# Nanobody mutants against a JAB domain-containing protein

The target is a JAB domain-containing protein from Planctomycetales.

Target sequence: MTDLPTRPPTASELLADPVVVQVLDEAWAESQSDDPENRHEEGGWIYMNLTTAELTTHRATRGEQASIDLSHPPRCEGIVVAKFHTHPNPSSEGWEPGPSASDEIVDDRHGVPDLIRADDGVYVSGPNSRRGGLAGGSGYPT

Starting nanobody, numbered sequentially along the chain: QVQLVESGGGLVQAGGSLRLSCAASGSTLNIFVMGWYRQAPGKQRELVAAIFYNDNTKYADSVKGRFTLSRDNAKNTVYLQMNSLKPEDTAVYYCNVRKEGEYWGQGTQVTVSS

A model of the two together, with the target as the first chain:
């Protein structure tokens, strides 16, 4: 492995990586989705090491009930290959679990997939992803 | 398909400079990385410099501080500015683009005379 990766990881590869699964689970738990007064979006970035292709993560500042700012990834080892965030607001209260139109616009502009953890699983937005589709169930790929 | 056109190689004295260009055309949406490899006679092809879709760069240790890679996104073109050239930099330089697969230029010769 002395050469560059030929492509970023796919959504399936990301969701199969235990580092990614762990950060999504942690972000979901921190979002407090069962607490209507304190629920909020959590998120961050996924980096790929340019030598080893290993994935690492970095958490963003916590968001608001229905928004989070992922526009300023910190400088970390590797390059950003994906973003992630949570949608803690339940669909039973009328919220859309998948990507918003705003998410889709930002994700297309940034050129990496966004993994969106909701109460029914993980959705994917961005280039080369199935638009707005559920990528994994609540337990993710095992 | 992605087609690559390289230019800018040639003969230069040690200590001199050259600027290589590589223009990508065809299906250029979602290019992941563009860059340069080189191969000297009898040696394996090696990475020189690469620029990723988010403008992060990677350089071989042997060229850091002397070579600078840049990109013009409107033209899908990368430029390799090579300064303080040494005879050891003599090689065929190949443009490389990665977009789900790999695409290679035909190579441009750089010769640095002592």
């Amino acid at each position: 492995m002395t050469d560059l990766p030929t492509r970023p990881p796919t959504a399936s590869e990301l969701l199969a990586d235990p580092v990614v699964v762990q950060v999504l689970d942690e972000a979901w738990a921190e979002s407090q989705s069962d607490d209507p007064e304190n629920r909020h979006e959590e998120g961050g970035w996924i980096y790929m090491n340019l030598t080893t292709a290993e994935l690492t993560t970095h958490r963003a500042t916590r968001g608001e009930q229905a928004s989070i700012d992922l526009s300023h990834p910190p400088r970390c080892e590797g390059i950003v290959v994906a973003k992630f965030h949570t949608h803690p607001n339940p669909s039973s209260e009328g919220w859309e679990p998948g990507p918003s139109a705003s998410d889709e616009i930002v994700d297309d502009r940034h050129g990496v997939p966004d993994l969106i953890r909701a109460d029914d699983g993980v959705y994917v937005s961005g280039p080369n992803s199935r638009r707005g589709g559920l990528a994994g169930g609540s337990g993710y790929p095992t | 398909q992605v087609q690559l056109v390289e230019s800018g190689g040639g003969l230069v004295q040690a200590g001199g400079s050259l600027r290589l260009s590589c223009a990508a055309s065809g299906s250029t949406l979602n290019i992941f990385v563009m860059g340069w490899y080189r191969q000297a006679p009898g040696k394996q092809r090696e990475l020189v410099a690469a620029i990723f879709y988010n403008d992060n760069t990677k350089y071989a240790d042997s060229v850091k501080g002397r070579f600078t890679l840049s990109r013009d996104n409107a033209k899908n073109t990368v430029y390799l500015q090579m300064n303080s050239l040494k005879p050891e930099d003599t090689a065929v330089y190949y443009c490389n683009v990665r977009k789900e697969g790999e695409y290679w230029g035909q190579g441009t010769q750089v010769t640095v005379s002592s």

All structures and binding effects here are computed, and only experiments could confirm them.

## I31V

Q: Is complex formation predicted to be favoured or disfavoured by I31V?

A: Neither. Binder position 31, in CDR1, makes no steady target contact as isoleucine or valine, so removing a methyl group probably matters little. The starting design remains the parent.

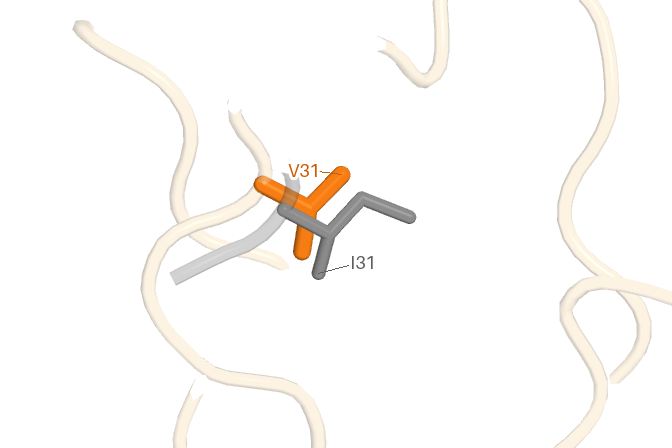
I31V, with the old side chain gray and the new one orange; target residues, blue in these close-ups, are too distant to appear. These views use one predicted model apiece and draw its polar contacts as dashes; only those that persist from model to model count as bonds in the text.

## F32D + R98S

Q: Is F32D + R98S expected to bind worse than the parent?

A: Yes, worse. In CDR1, Phe32 packs against the target's Pro5 to Pro8, Met48 and Ile79. In CDR3, Arg98 forms a salt bridge with target Asp3 and lies along Leu4 and Thr6. Two short polar replacements plausibly forfeit much of that packing, but the mutant cannot be placed reliably, and neither mutation can be blamed alone.

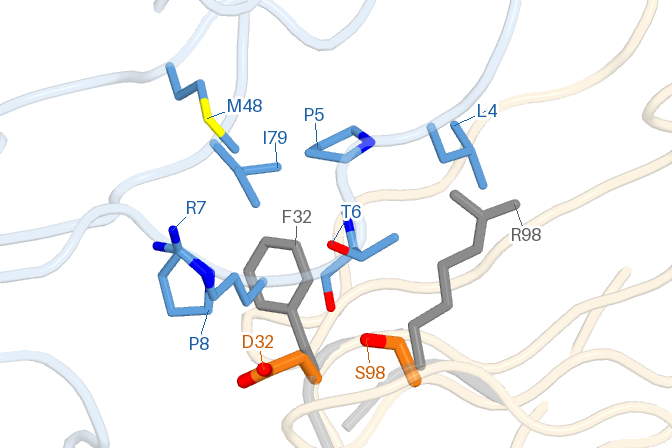
F32D + R98S laid onto the parent's pose, with target Leu4 to Pro8, Met48 and Ile79.

## N54A + E102Y

Q: Does N54A + E102Y leave predicted binding intact?

A: No, it impairs binding. Asn54, in CDR2, only grazes target Ile79 and Val80, while Glu102, in CDR3, sits near the like-charged target Asp3. Removing that repulsion might seem helpful, but the mutant has no dependable pose, and the contacts leave the loss unexplained.

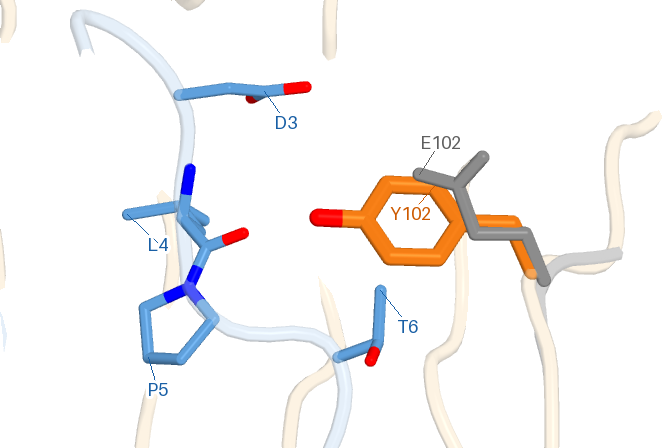
E102Y laid onto the parent's pose, beside target Asp3 to Thr6.

## N30Q + N56W

Q: Does N30Q + N56W favour or disfavour the modelled complex?

A: It disfavours it. Asn30, in CDR1, brushes target Pro127 and Asn128. Asn56, in CDR2, hydrogen-bonds to the target's Gly78 backbone and packs against Ile79. Tryptophan may be too bulky to preserve that arrangement, although the pose is uncertain and the two mutations are not separated.

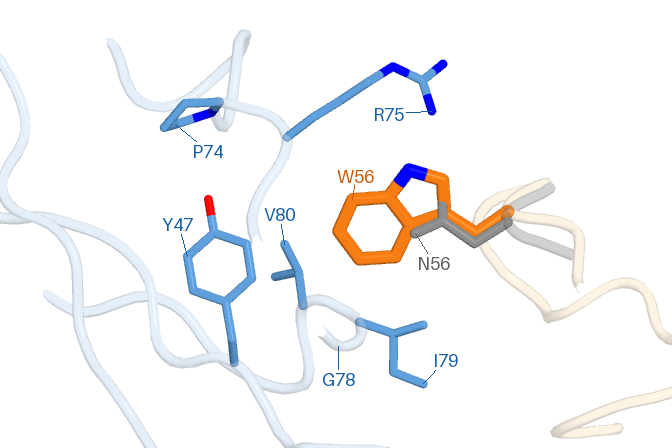
N56W near target Tyr47, Arg75, Gly78 and Ile79.

## V33I

Q: Is V33I a worse binder than the parent in the predictions?

A: No, they're comparable. Val33, in CDR1, has only glancing contact with target Leu4 and Pro5. Isoleucine could reach further, but no trustworthy pose shows whether it does. The parent is unchanged.

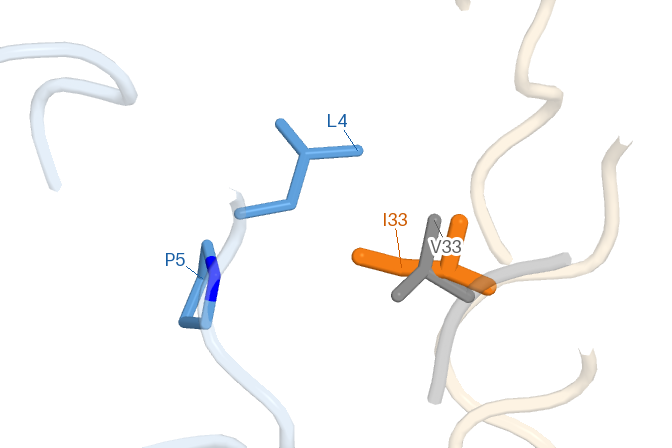
V33I beside target Leu4 and Pro5.

## N30R + Y53G

Q: Is binding expected to survive N30R + Y53G intact?

A: No, it weakens. Asn30 contributes little contact, whereas Tyr53, in CDR2, hydrogen-bonds to the target's Val80 backbone and rests against Val112. Glycine removes the ring and loosens the loop, a plausible cost, but the mutant's placement is unresolved and Arg30 may also contribute.

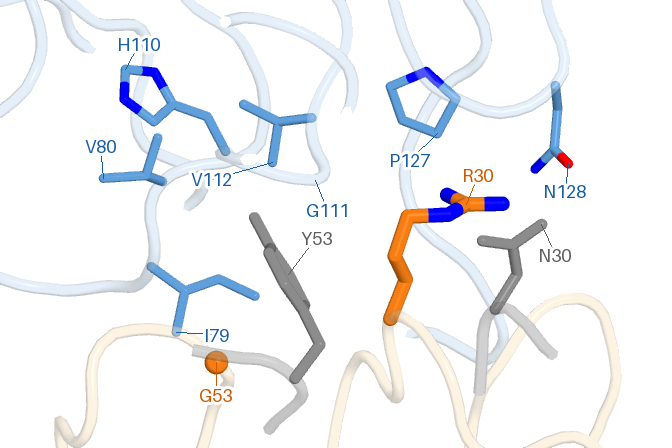
N30R + Y53G, with target Val80, Val112, Pro127 and Asn128.

## R98K

Q: Is complex formation predicted to be favoured or disfavoured by R98K?

A: Favoured. Lys98 keeps the packing against target Leu4 and Thr6 but gives up arginine's salt bridge with Asp3 and hydrogen bond to the Leu4 backbone. Binder framework residue Tyr37 also loses its bond to Asp3. These losses don't explain the gain, but they suggest that holding Asp3 is dispensable. R98K becomes the parent.

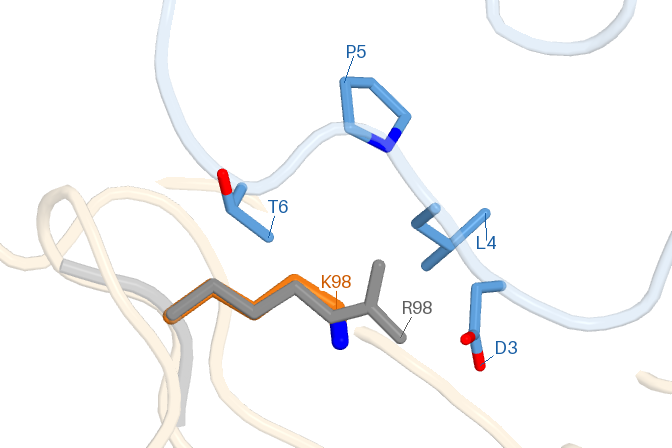
R98K alongside target Asp3 to Thr6.

## E102L

Q: Is E102L computed to bind worse than this parent?

A: Yes, worse. Glu102 now packs against target Thr6, and the leucine mutant cannot be positioned with confidence. Tyrosine here also accompanied a loss, so this site may prefer a charged side chain to a hydrophobic one.

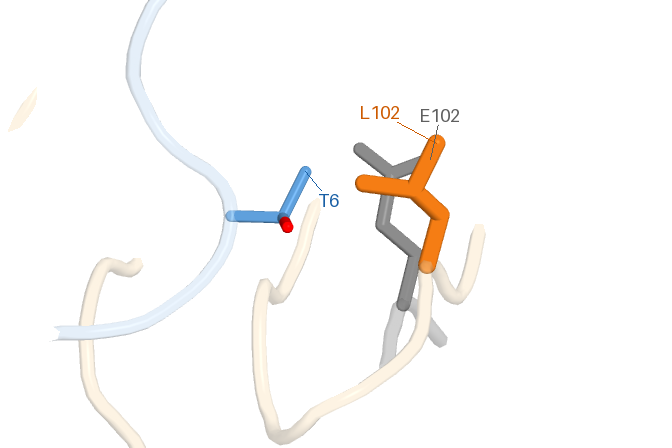
E102L beside target Thr6.

## N54Y

Q: Does N54Y leave predicted binding intact?

A: Yes, and it improves it greatly. Asn54 packs only against target Ile79. In a shifted pose, Tyr54 reaches target Trp45, Ser71, Pro73, Val80 and Val112, hydrogen-bonds to the Leu70 backbone, and bonds through its own backbone to Arg75. Covering this largely nonpolar patch probably drives the gain.

The shift also brings binder Asn30 onto target Pro127 and binder Leu47 onto target Met1. In exchange, the binder's Phe32 leaves Met48 and its Tyr53 loses the bond to Val80. N54Y joins R98K in the parent.

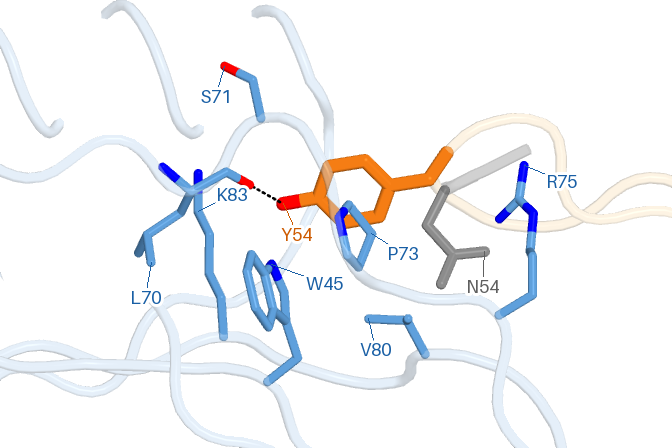
N54Y, with the old binder laid onto the new pose, among target Trp45, Leu70, Ser71, Pro73, Arg75 and Val80.

## L29R + V33I

Q: Does L29R + V33I favour or disfavour the modelled complex?

A: It favours it. Leu29, in CDR1, has no steady partner, whereas Arg29 forms a salt bridge with the target's helical Asp108, despite the positive Arg131 nearby. Ile33 packs against target Leu4, which valine only skims, and binder Tyr54 gains a hydrogen bond to target Trp45.

V33I alone made little difference earlier, which points toward Arg29, but that was in another parent and the credit cannot be assigned. Both mutations are carried forward.

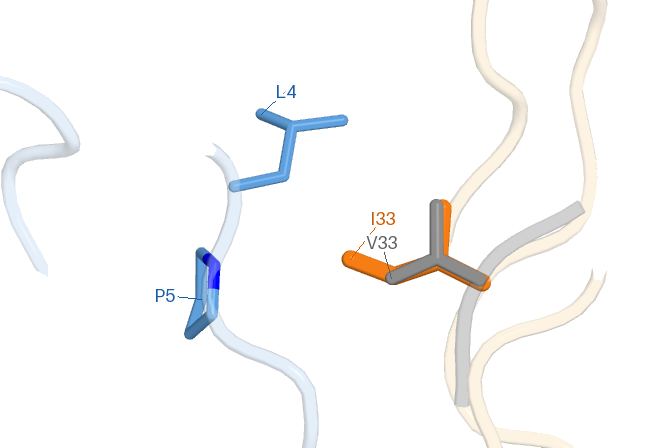
V33I next to target Leu4 and Pro5.

## F52V + Y53F

Q: Is F52V + Y53F expected to bind worse than the parent?

A: Yes, worse. Phe52, in CDR2, spans target Leu4 and Ile79, while the smaller valine meets Leu50 instead. Binder residue 53 leaves the target's Val81 and Gly111 to Pro113 for Pro5, Arg7, Pro8, Met48 and Ile79. Although binder Tyr54 finds new contacts, the shifted pose costs CDR1 its salt bridge with Asp108 and its packing on Pro127 and Pro5. Either mutation could trigger this rearrangement.

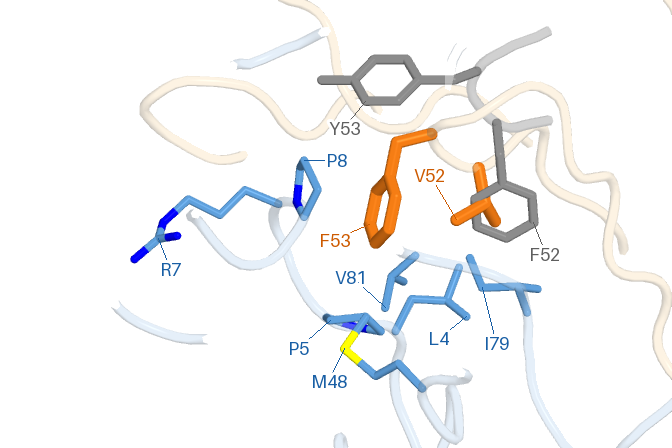
F52V + Y53F, with the old binder laid onto the new pose, near target Leu4, Pro5, Pro8, Met48 and Ile79.

## N30Y + K98R

Q: Does N30Y + K98R leave computed binding intact?

A: No, it impairs binding. Tyr30 keeps asparagine's contact with target Pro127 and adds Gly126 and a hydrogen bond to Asp108. Arg98 restores the Asp3 salt bridge and bonds to the target backbone at Leu4 and Pro5. However, the binder's Phe32 and Tyr53 trade partners, losing target Thr6, Ile79 and Val81. The added polar bonds may not repay that disturbed packing. The result fits the earlier preference for Lys98, though Tyr30 could share the blame.

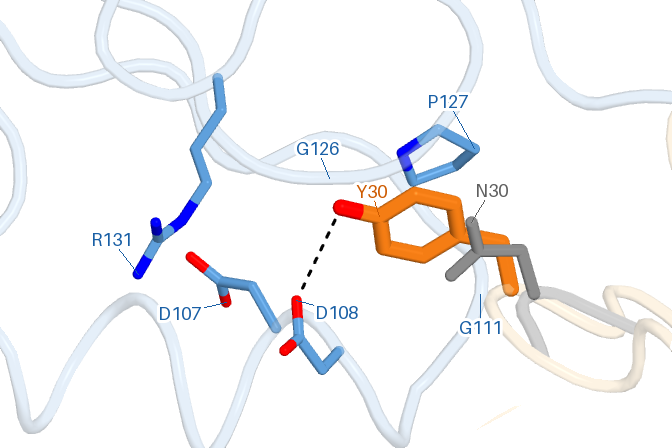
N30Y near target Asp108, Gly126 and Pro127.

## Y54L

Q: Is complex formation predicted to be favoured or disfavoured by Y54L?

A: Neither. Leu54 keeps target Ser71 and Pro73 and adds His110, but loses tyrosine's hydrogen bonds and its packing on Trp45, Val80 and Val112. Binder Phe32 and Tyr53 also shed contacts, while binder Asn30 gains hydrogen bonds to target Asp108, perhaps compensating. Hydrophobic bulk may matter more at position 54 than the ring or hydroxyl. The parent keeps Tyr54.

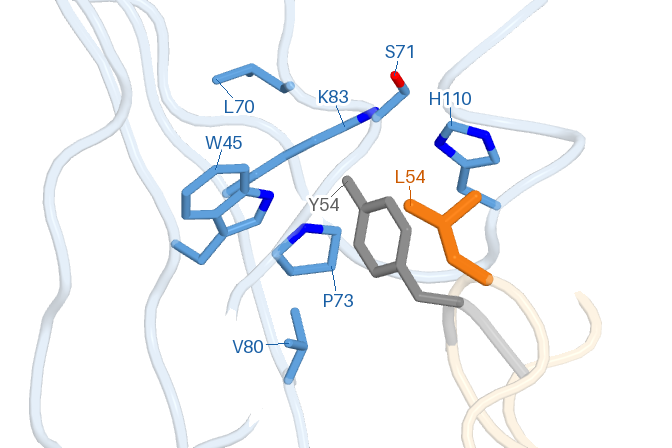
Y54L among target Trp45, Ser71, Pro73, Val80 and His110.

## F52Y

Q: Is F52Y a worse binder than the parent in the predictions?

A: Yes, far worse. Both rings pack against target Leu4 and Ile79, and binder Tyr54 even adds target His110, so the contacts don't account for the drop. One possibility is that the new hydroxyl sits in nonpolar surroundings, shedding water without finding a hydrogen-bond partner.

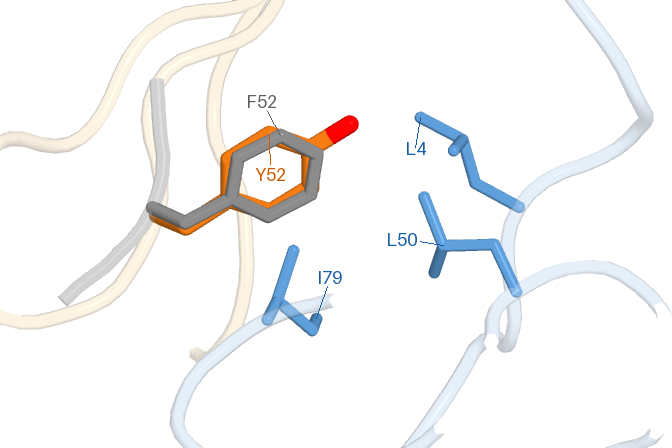
F52Y beside target Leu4, Leu50 and Ile79.

## F52Y + Y53R

Q: Is binding expected to survive F52Y + Y53R intact?

A: No, it is severely impaired. Tyr52 keeps target Ile79 but trades Leu4 for Leu50. Arg53 hydrogen-bonds to the target's Gly111 backbone but loses Val81 and Pro113. Binder Tyr54 gives up target Trp45 and Leu70 for His110, and binder Glu102 again approaches the like-charged target Asp3. F52Y alone is already very damaging, so we can say only that Y53R does not rescue it.

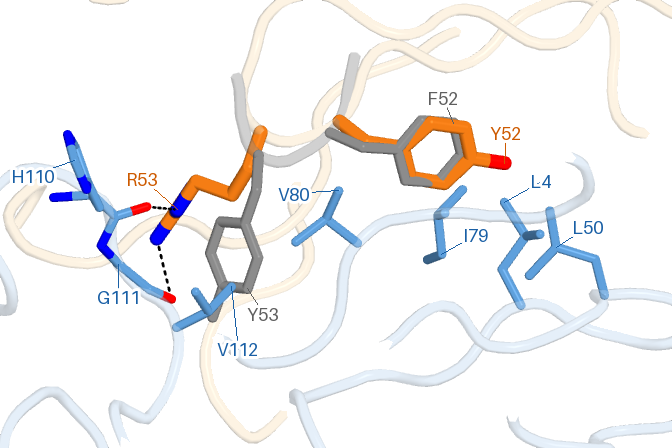
F52Y + Y53R, with target Leu4, Leu50, Ile79, Gly111 and Val112.

## What the target wants

The best design is L29R + V33I + N54Y + R98K. It has a confidently modelled interface and is predicted to bind far better than the start.

Its sequence: QVQLVESGGGLVQAGGSLRLSCAASGSTRNIFIMGWYRQAPGKQRELVAAIFYYDNTKYADSVKGRFTLSRDNAKNTVYLQMNSLKPEDTAVYYCNVKKEGEYWGQGTQVTVSS

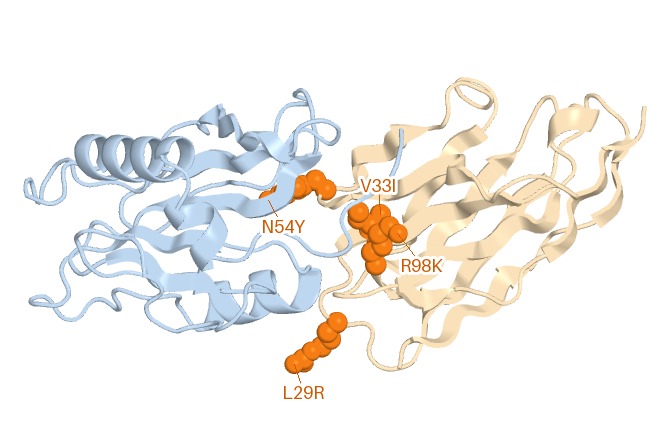
The final complex, with the target pale blue, the binder pale orange and the mutated side chains as orange spheres.

The predictions favour a largely hydrophobic interface. Binder Phe32 and Phe52 bridge the target's N-terminal loop and Ile79, with binder Ile33 and Leu47 helping to cover Leu4. Binder Tyr53 lies against target Val81 and Gly111 to Pro113. Position 54 gives the largest gain and suits a bulky tyrosine or leucine near target Ser71 and Pro73.

Among charged binder residues, the predictions prefer lysine to arginine at 98 and glutamate to leucine at 102, both beside target Thr6. Arg29, paired with target Asp108, is favoured together with Ile33.

Above all, the predictions argue against a hydroxyl on binder ring 52. More tentatively, since these changes came in pairs, they discourage shrinking the aromatic residues at 32, 52 and 53, or adding polar bonds at the expense of their packing.